Shaping a nanobody against CheY

An arginine at the end of a loop is the most distinctive residue of this site, offering a positive charge just before an exposed strand edge flanked by helices. It belongs to the chemotaxis protein CheY from Desulfovibrionales, and the binder is a nanobody.

Target sequence: MPMLIVADDSMFQRFQSAKTAKEAGFEVIEAKDGAECLRLLREHHPDVLLLDLNMPDPGGVAVLEALAAEAADVRVCVVTADIQETTKARCLELGARAFLNKPVDHDVLRRMLADLLAECGC

Starting nanobody: EVQLVESGGGLVQPGGSLRLSCTASGMLSNIESMGWYRQAPGNQRELAATITSGGGTKYADSVKGRFTISRDKNTVYLQMNSLKPEDTAVYYCHLLLQASPNLYYQYWGQGTQVTVSS

Here is the predicted structure of the unmutated complex.
Amino acid sequence: MPMLIVADDSMFQRFQSAKTAKEAGFEVIEAKDGAECLRLLREHHPDVLLLDLNMPDPGGVAVLEALAAEAADVRVCVVTADIQETTKARCLELGARAFLNKPVDHDVLRRMLADLLAECGC
Amino acid sequence: EVQLVESGGGLVQPGGSLRLSCTASGMLSNIESMGWYRQAPGNQRELAATITSGGGTKYADSVKGRFTISRDKNTVYLQMNSLKPEDTAVYYCHLLLQASPNLYYQYWGQGTQVTVSS
Repeated sequence: MPMLIVADDSMFQRFQSAKTAKEAGFEVIEAKDGAECLRLLREHHPDVLLLDLNMPDPGGVAVLEALAAEAADVRVCVVTADIQETTKARCLELGARAFLNKPVDHDVLRRMLADLLAECGC
Repeated sequence: EVQLVESGGGLVQPGGSLRLSCTASGMLSNIESMGWYRQAPGNQRELAATITSGGGTKYADSVKGRFTISRDKNTVYLQMNSLKPEDTAVYYCHLLLQASPNLYYQYWGQGTQVTVSS
């Protein structure tokens, strides 16, 4: 069963994303901040990370930087309300696989997760 | 599935030219942009050139006037003229797809080595 971490400091958003990911066939682990996210990434080695950028330090970009430095094999999908092009460009350079603008549409998220599952061969 | 296949790298003397190509294949609904990034040893990956679906181009300052990006459907080309030792890097093909108004996927090639040395 493919594994996914949802990292978002919004309890409501994290719950909704986790529910959609479970429905898509993932085993889901929730992280409420970047520090917990980094710990869980090292412990579980998930296939997919849904990553909010706007979290208390370390934020989403710092998580991406850590993953890029380790050449980690996780597919990171950034979920952001941030419209700044410089932040988006930085995430692209760090290897984010996908971007999804908030507010998160359930059907769009479900489709994205299905596409990622197809890529995994799972 | 989406795949990117790069070619055209190699070893060339200073002042020489190379032409990179990259073909995207698979389920390609809406290509937002294609382009080339490069990464020299010990450096971060940086943009070299990009071309949007509308034909708009953007170049890093360090390559303006020497590099020309072009695109024919699903294939992007980078013509690199007047090559310098500082252009030595792995060049990665980049593809940005817009799957829906709020959803983007990016894809990277495996990279092709360009070495400029006498």

All structures and binding effects here are predicted by computer, not measured. Numbering is sequential along each chain and follows no antibody scheme.

The starting binder pairs its CDR3 backbone with the target's R97, F99 and N101. Binder L103 rests on target L100, V108 and M112, while binder Y105 lies against R97, A98, M112 and D115. Each candidate is built on the best design so far, called the baseline.

The first candidate changes L to P at position 103, and as a result predicted affinity drops sharply. The leucine's contacts with target L100, V108 and M112 give way to no reliable pose at all. Proline restricts the backbone and lacks an amide hydrogen, which probably suits this strand-like stretch poorly.

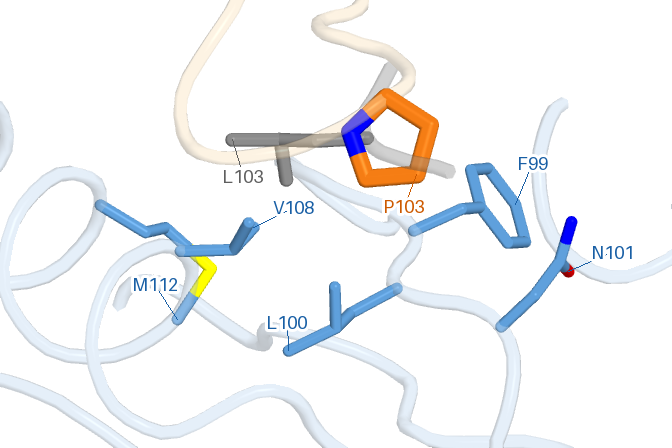
L to P at position 103, laid onto the earlier pose, with the old side chain gray, the new one orange and target residues, including L100, V108 and M112, blue. In every panel, a dashed line is a polar contact in that particular model; the discussion ignores those that don't recur across predictions.

With L to G at position 103, Y to K at position 104 and Y to F at position 105, the modelled interaction roughly keeps the baseline's strength. The pose shifts. G103 only grazes the target, K104 approaches the like charge of target K88, and F105 gives up the hydrogen bond to D115 while packing on target A98, L100 and M112. Binder Y107 now bonds to D115, so the rearrangement may offset the losses.

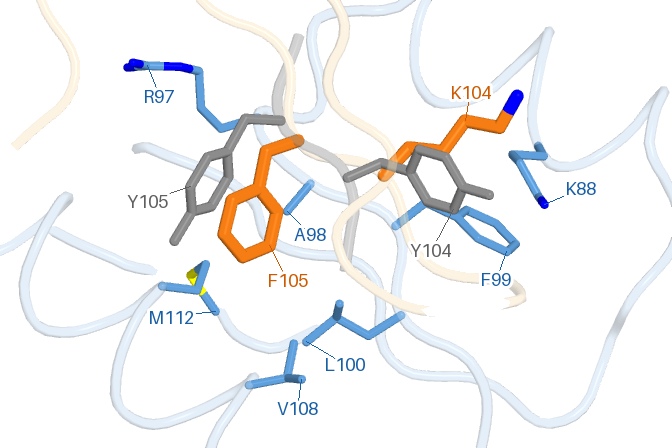
Y to F at position 105 and Y to K at position 104, with target K88, A98, L100 and M112.

For S to R at position 100, predicted affinity is similar to the baseline's. The serine hardly reaches target V108 and R111. Arginine packs on V108 but brings its charge near R111, and the two effects may cancel.

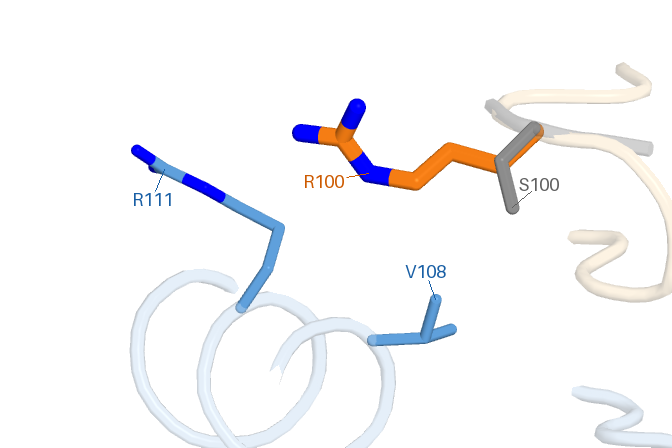
S to R at position 100, with target V108 and R111.

The pair N to W at position 102 and Y to M at position 104 about matches the baseline in prediction. Both positions keep their backbone hydrogen bonds, to target N101 and F99 respectively, and neither side chain finds a new partner. Such bonds can survive very different side chains.

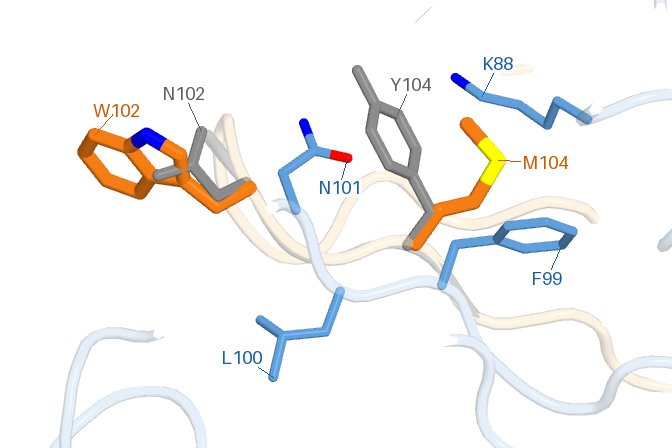
N to W at position 102 and Y to M at position 104, with target F99 and N101.

Next the binder is changed by Y to L at position 104, and a large enhancement of predicted binding follows. The backbone bond to target F99 remains, and leucine adds packing on target L92. A compact, branched hydrophobic side chain seems to fit here in a way that tyrosine and methionine do not. This becomes the baseline.

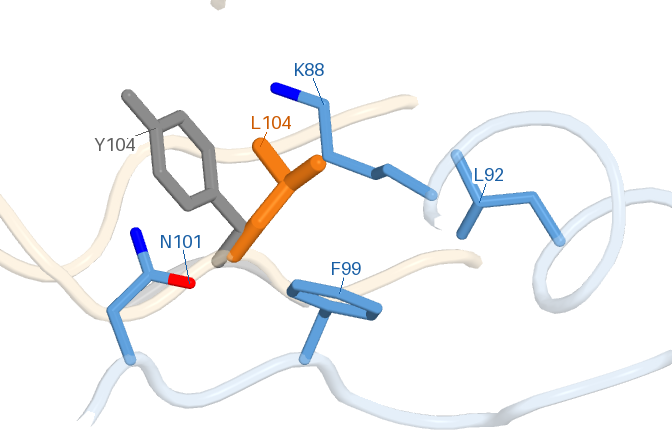
Y to L at position 104, with target K88, L92 and F99.

Together, S to Y at position 100, N to S at position 102 and Q to E at position 106 render the binder less potent in the model. Y100 gains packing on target V108 and R111, but S102 loses a hydrogen bond to the backbone of N101, and E106 loses one to the backbone of L92. Those losses may outweigh the gains, though no single replacement can be blamed.

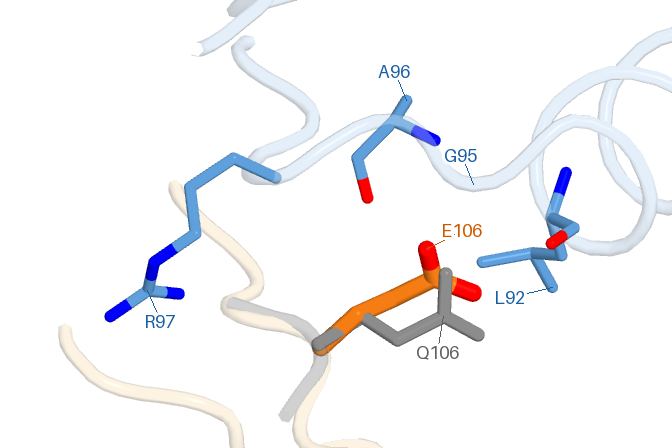
Q to E at position 106, with target L92, A96 and R97.

As a result of E to D at position 32, S to L at position 100 and Q to S at position 106, predicted affinity increases. D32 in CDR1 comes just within reach of target K88, and binder L100 packs on V108 and R111. S106 gives up glutamine's contacts with L92 and A96 and settles against R97. Elsewhere, framework residues Y37 and L47 engage target E93, and binder H94 meets L92. The credit cannot be divided, and all three replacements enter the baseline.

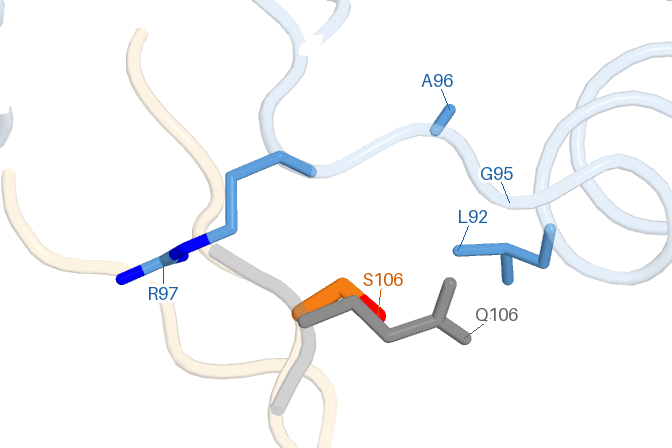
Q to S at position 106, with target L92, A96 and R97.

With L to Y at position 96 and L to F at position 103, the predicted interaction loses much of the baseline's strength. Binder L96 normally lies on target K88 and L92, and L103 in its hydrophobic patch, but this candidate cannot be placed with confidence. Either ring may be too bulky for the space a leucine fills.

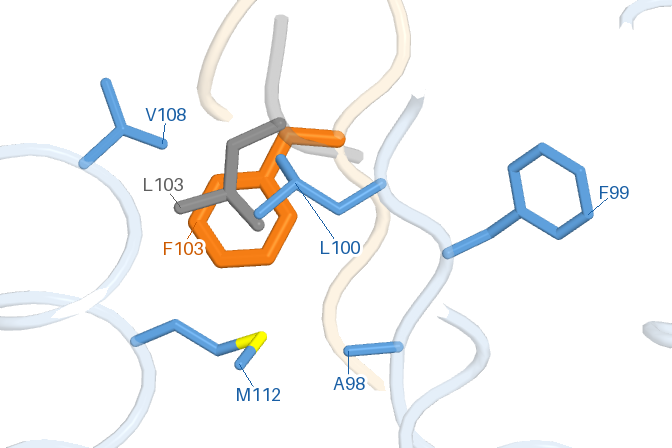
L to F at position 103, with target L100, V108 and M112.

For L to Q at position 104 with S to N at position 106, computed affinity is lower. Q104 trades packing on target F99 for a hydrogen bond to K88, and binder L96 loses its own contact with K88. N106 touches more of the target than serine does, yet the pair still falls short. The likely cost is a polar amide where leucine supplied hydrophobic packing.

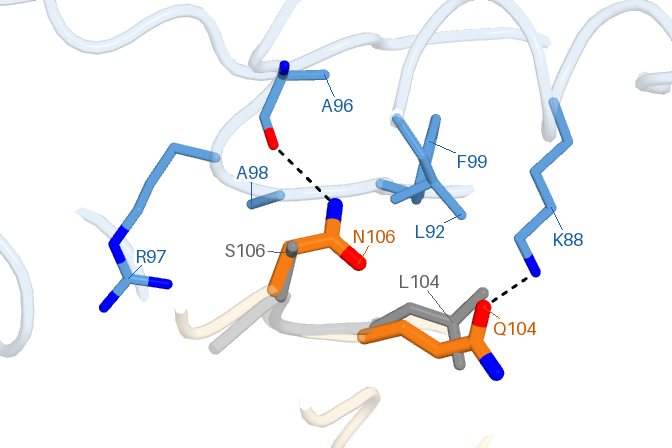
S to N at position 106 and L to Q at position 104, with target K88, L92, R97 and F99.

The set L to T at position 96, P to K at position 101 and Y to A at position 105 is predicted to underperform the baseline by a wide margin. T96 keeps target L92 but loses K88, and K101 loses proline's faint contact with N101. Alanine cannot reach target M112 or D115 as tyrosine does, which is plausibly the largest of these losses.

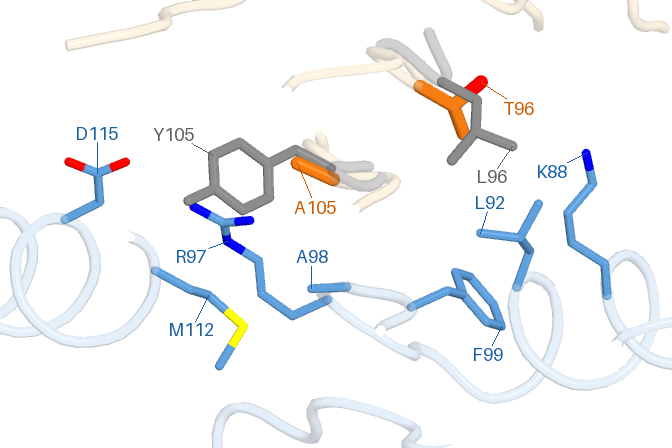
Y to A at position 105 and L to T at position 96, with target K88, L92, M112 and D115.

The binder is then changed by N to M at position 102 and Y to K at position 105, and severe impairment of predicted binding follows. K105 loses the tyrosine's contacts and sits near the like charge of target R97. The pose shifts, with M102 leaving target N101 for R111, M112 and D115, while binder Y37, L47 and H94 lose their hold on E93 and L92. Charge repulsion and lost strand pairing may both contribute.

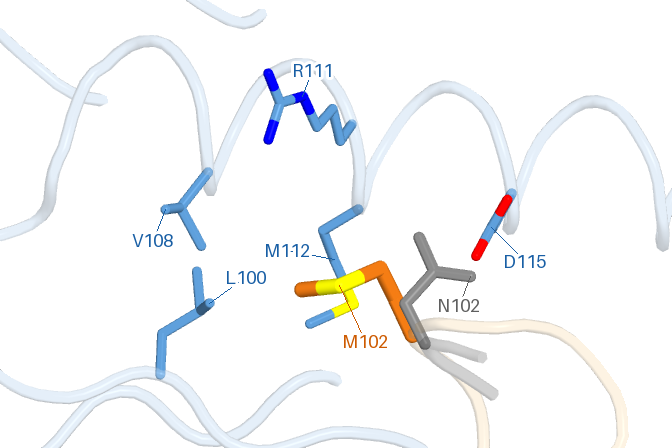
N to M at position 102, with the old binder laid onto the new pose and target R111, M112 and D115.

Y to H at position 105 renders the binder less potent in prediction. Histidine keeps a hydrogen bond to target D115, adds one to R97 and still touches M112, but no longer packs on A98 or D115. This single replacement suggests that the larger, less polar ring matters more than an extra hydrogen bond.

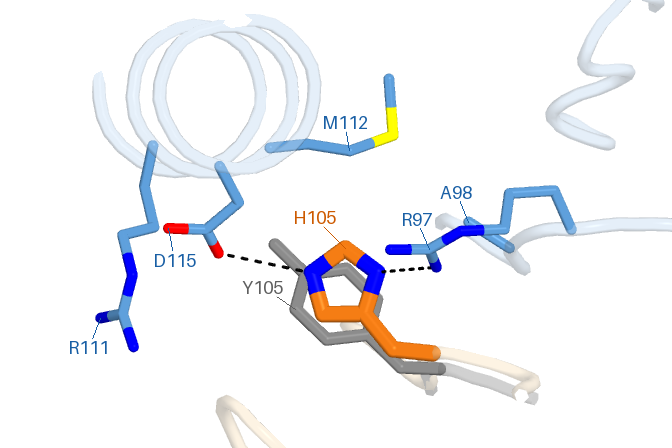
Y to H at position 105, with target R97, A98, M112 and D115.

As a result of L to H at position 103, predicted affinity decreases greatly. No dependable pose emerges, and a polar ring is probably a poor partner for target L100, V108 and M112. Since glycine was tolerated in a shifted pose, an ill-fitting side chain here may cost more than an absent one.

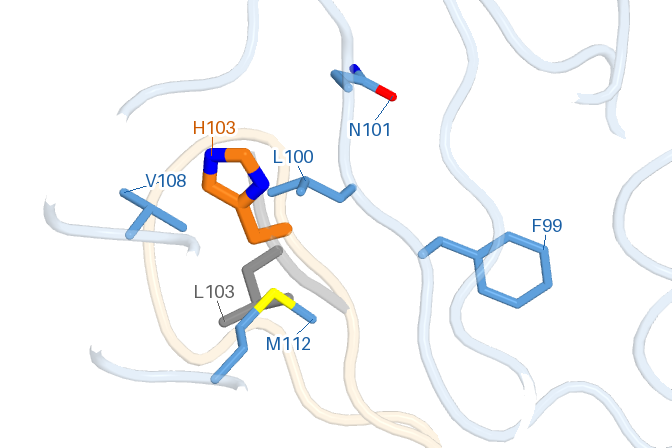
L to H at position 103, with target L100, V108 and M112.

With L to Y at position 100, the modelled interaction stays about as strong as the baseline's. Both side chains pack on target V108 and R111, so this spot appears to accept varied shapes. Leucine is retained.

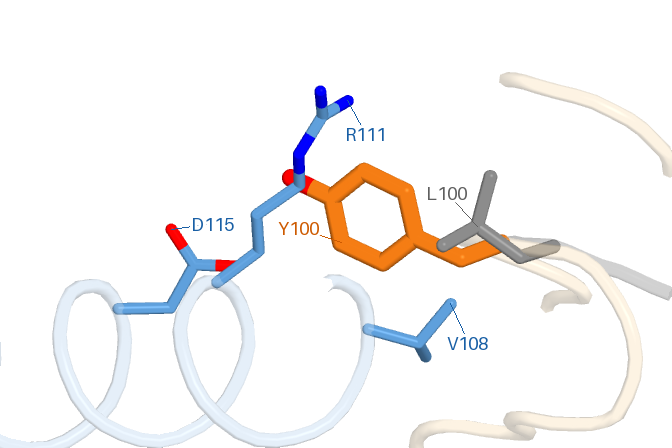
L to Y at position 100, with target V108, R111 and D115.

For K to L at position 58 with S to D at position 106, predicted affinity is higher. In CDR2, lysine only brushes target T86, whereas leucine packs on E85 and T86. D106 keeps the backbone bonds to target R97, adds a salt bridge with it and packs on L92, which framework W108 now also touches. Both replacements plausibly help, and both are carried forward.

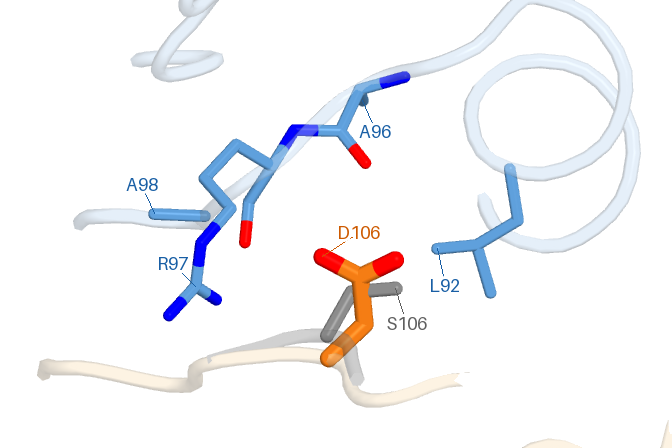
S to D at position 106, with target L92, A96 and R97.

The replacement L to H at position 58 falls far below the baseline in prediction. Histidine makes no lasting contact where leucine lay on target E85 and T86, and binder L96 loses its packing on F99. The leucine may therefore help steady the wider interface.

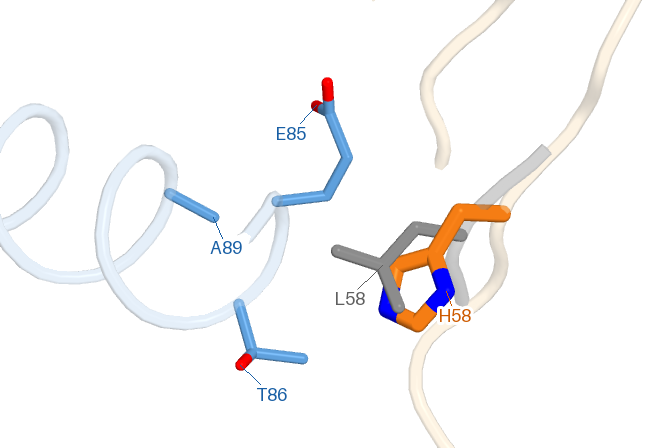
L to H at position 58, with target E85, T86 and A89.

The binder is changed by L to K at position 58 and Q to G at position 98, and predicted binding is heavily impaired. No trustworthy pose is found. Losing the packing on target E85 and T86 hardly explains this, since earlier baselines carry K58, and binder Q98 has no steady target contact to lose. Glycine might loosen CDR3, but that is conjecture.

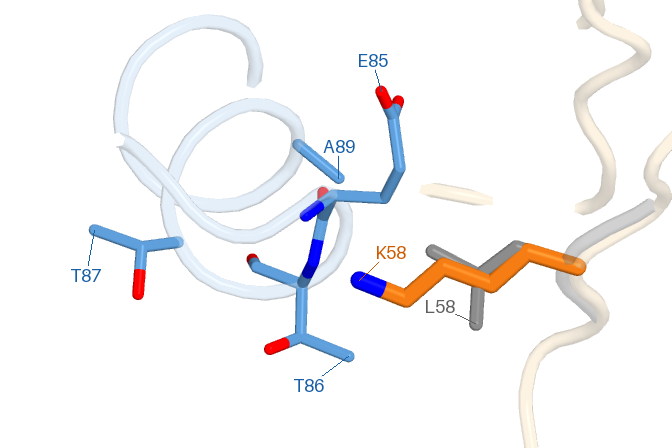
L to K at position 58, laid onto the earlier pose, with target E85, T86 and A89.

The best design carries D32, L58, L100, L104 and D106 in place of the original residues. It is predicted to bind far better than the start, with a confidently modelled interface in which binder D32 forms a salt bridge with target K88.

Final nanobody: EVQLVESGGGLVQPGGSLRLSCTASGMLSNIDSMGWYRQAPGNQRELAATITSGGGTLYADSVKGRFTISRDKNTVYLQMNSLKPEDTAVYYCHLLLQALPNLLYDYWGQGTQVTVSS

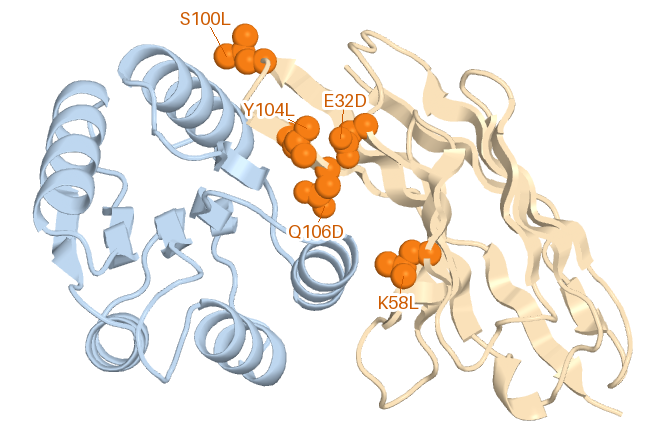
The final complex, with the target pale blue, the binder pale orange and the side chains that differ from the start as orange spheres.

The predictions favor a CDR3 whose backbone at positions 102, 104 and 106 pairs with target N101, F99 and R97. Along that stretch they favor leucine at 103 against target L100, V108 and M112, leucine at 104 near L92 and F99, and tyrosine at 105 spanning A98, M112 and D115. Around this core, they favor leucine at 58 on target E85 and T86. Short acidic side chains at 106 and 32, facing target R97 and K88, and leucine at 96 also belong to the favored design, though none is tested alone. Position 100 is permissive, taking leucine or tyrosine about equally.

The predictions disfavor proline at 103 and histidine at 58, 103 or 105. With less certainty, because they come in combinations, they also disfavor aromatic rings at 96 or 103, glutamine at 104, and a tiny or positively charged side chain at 105.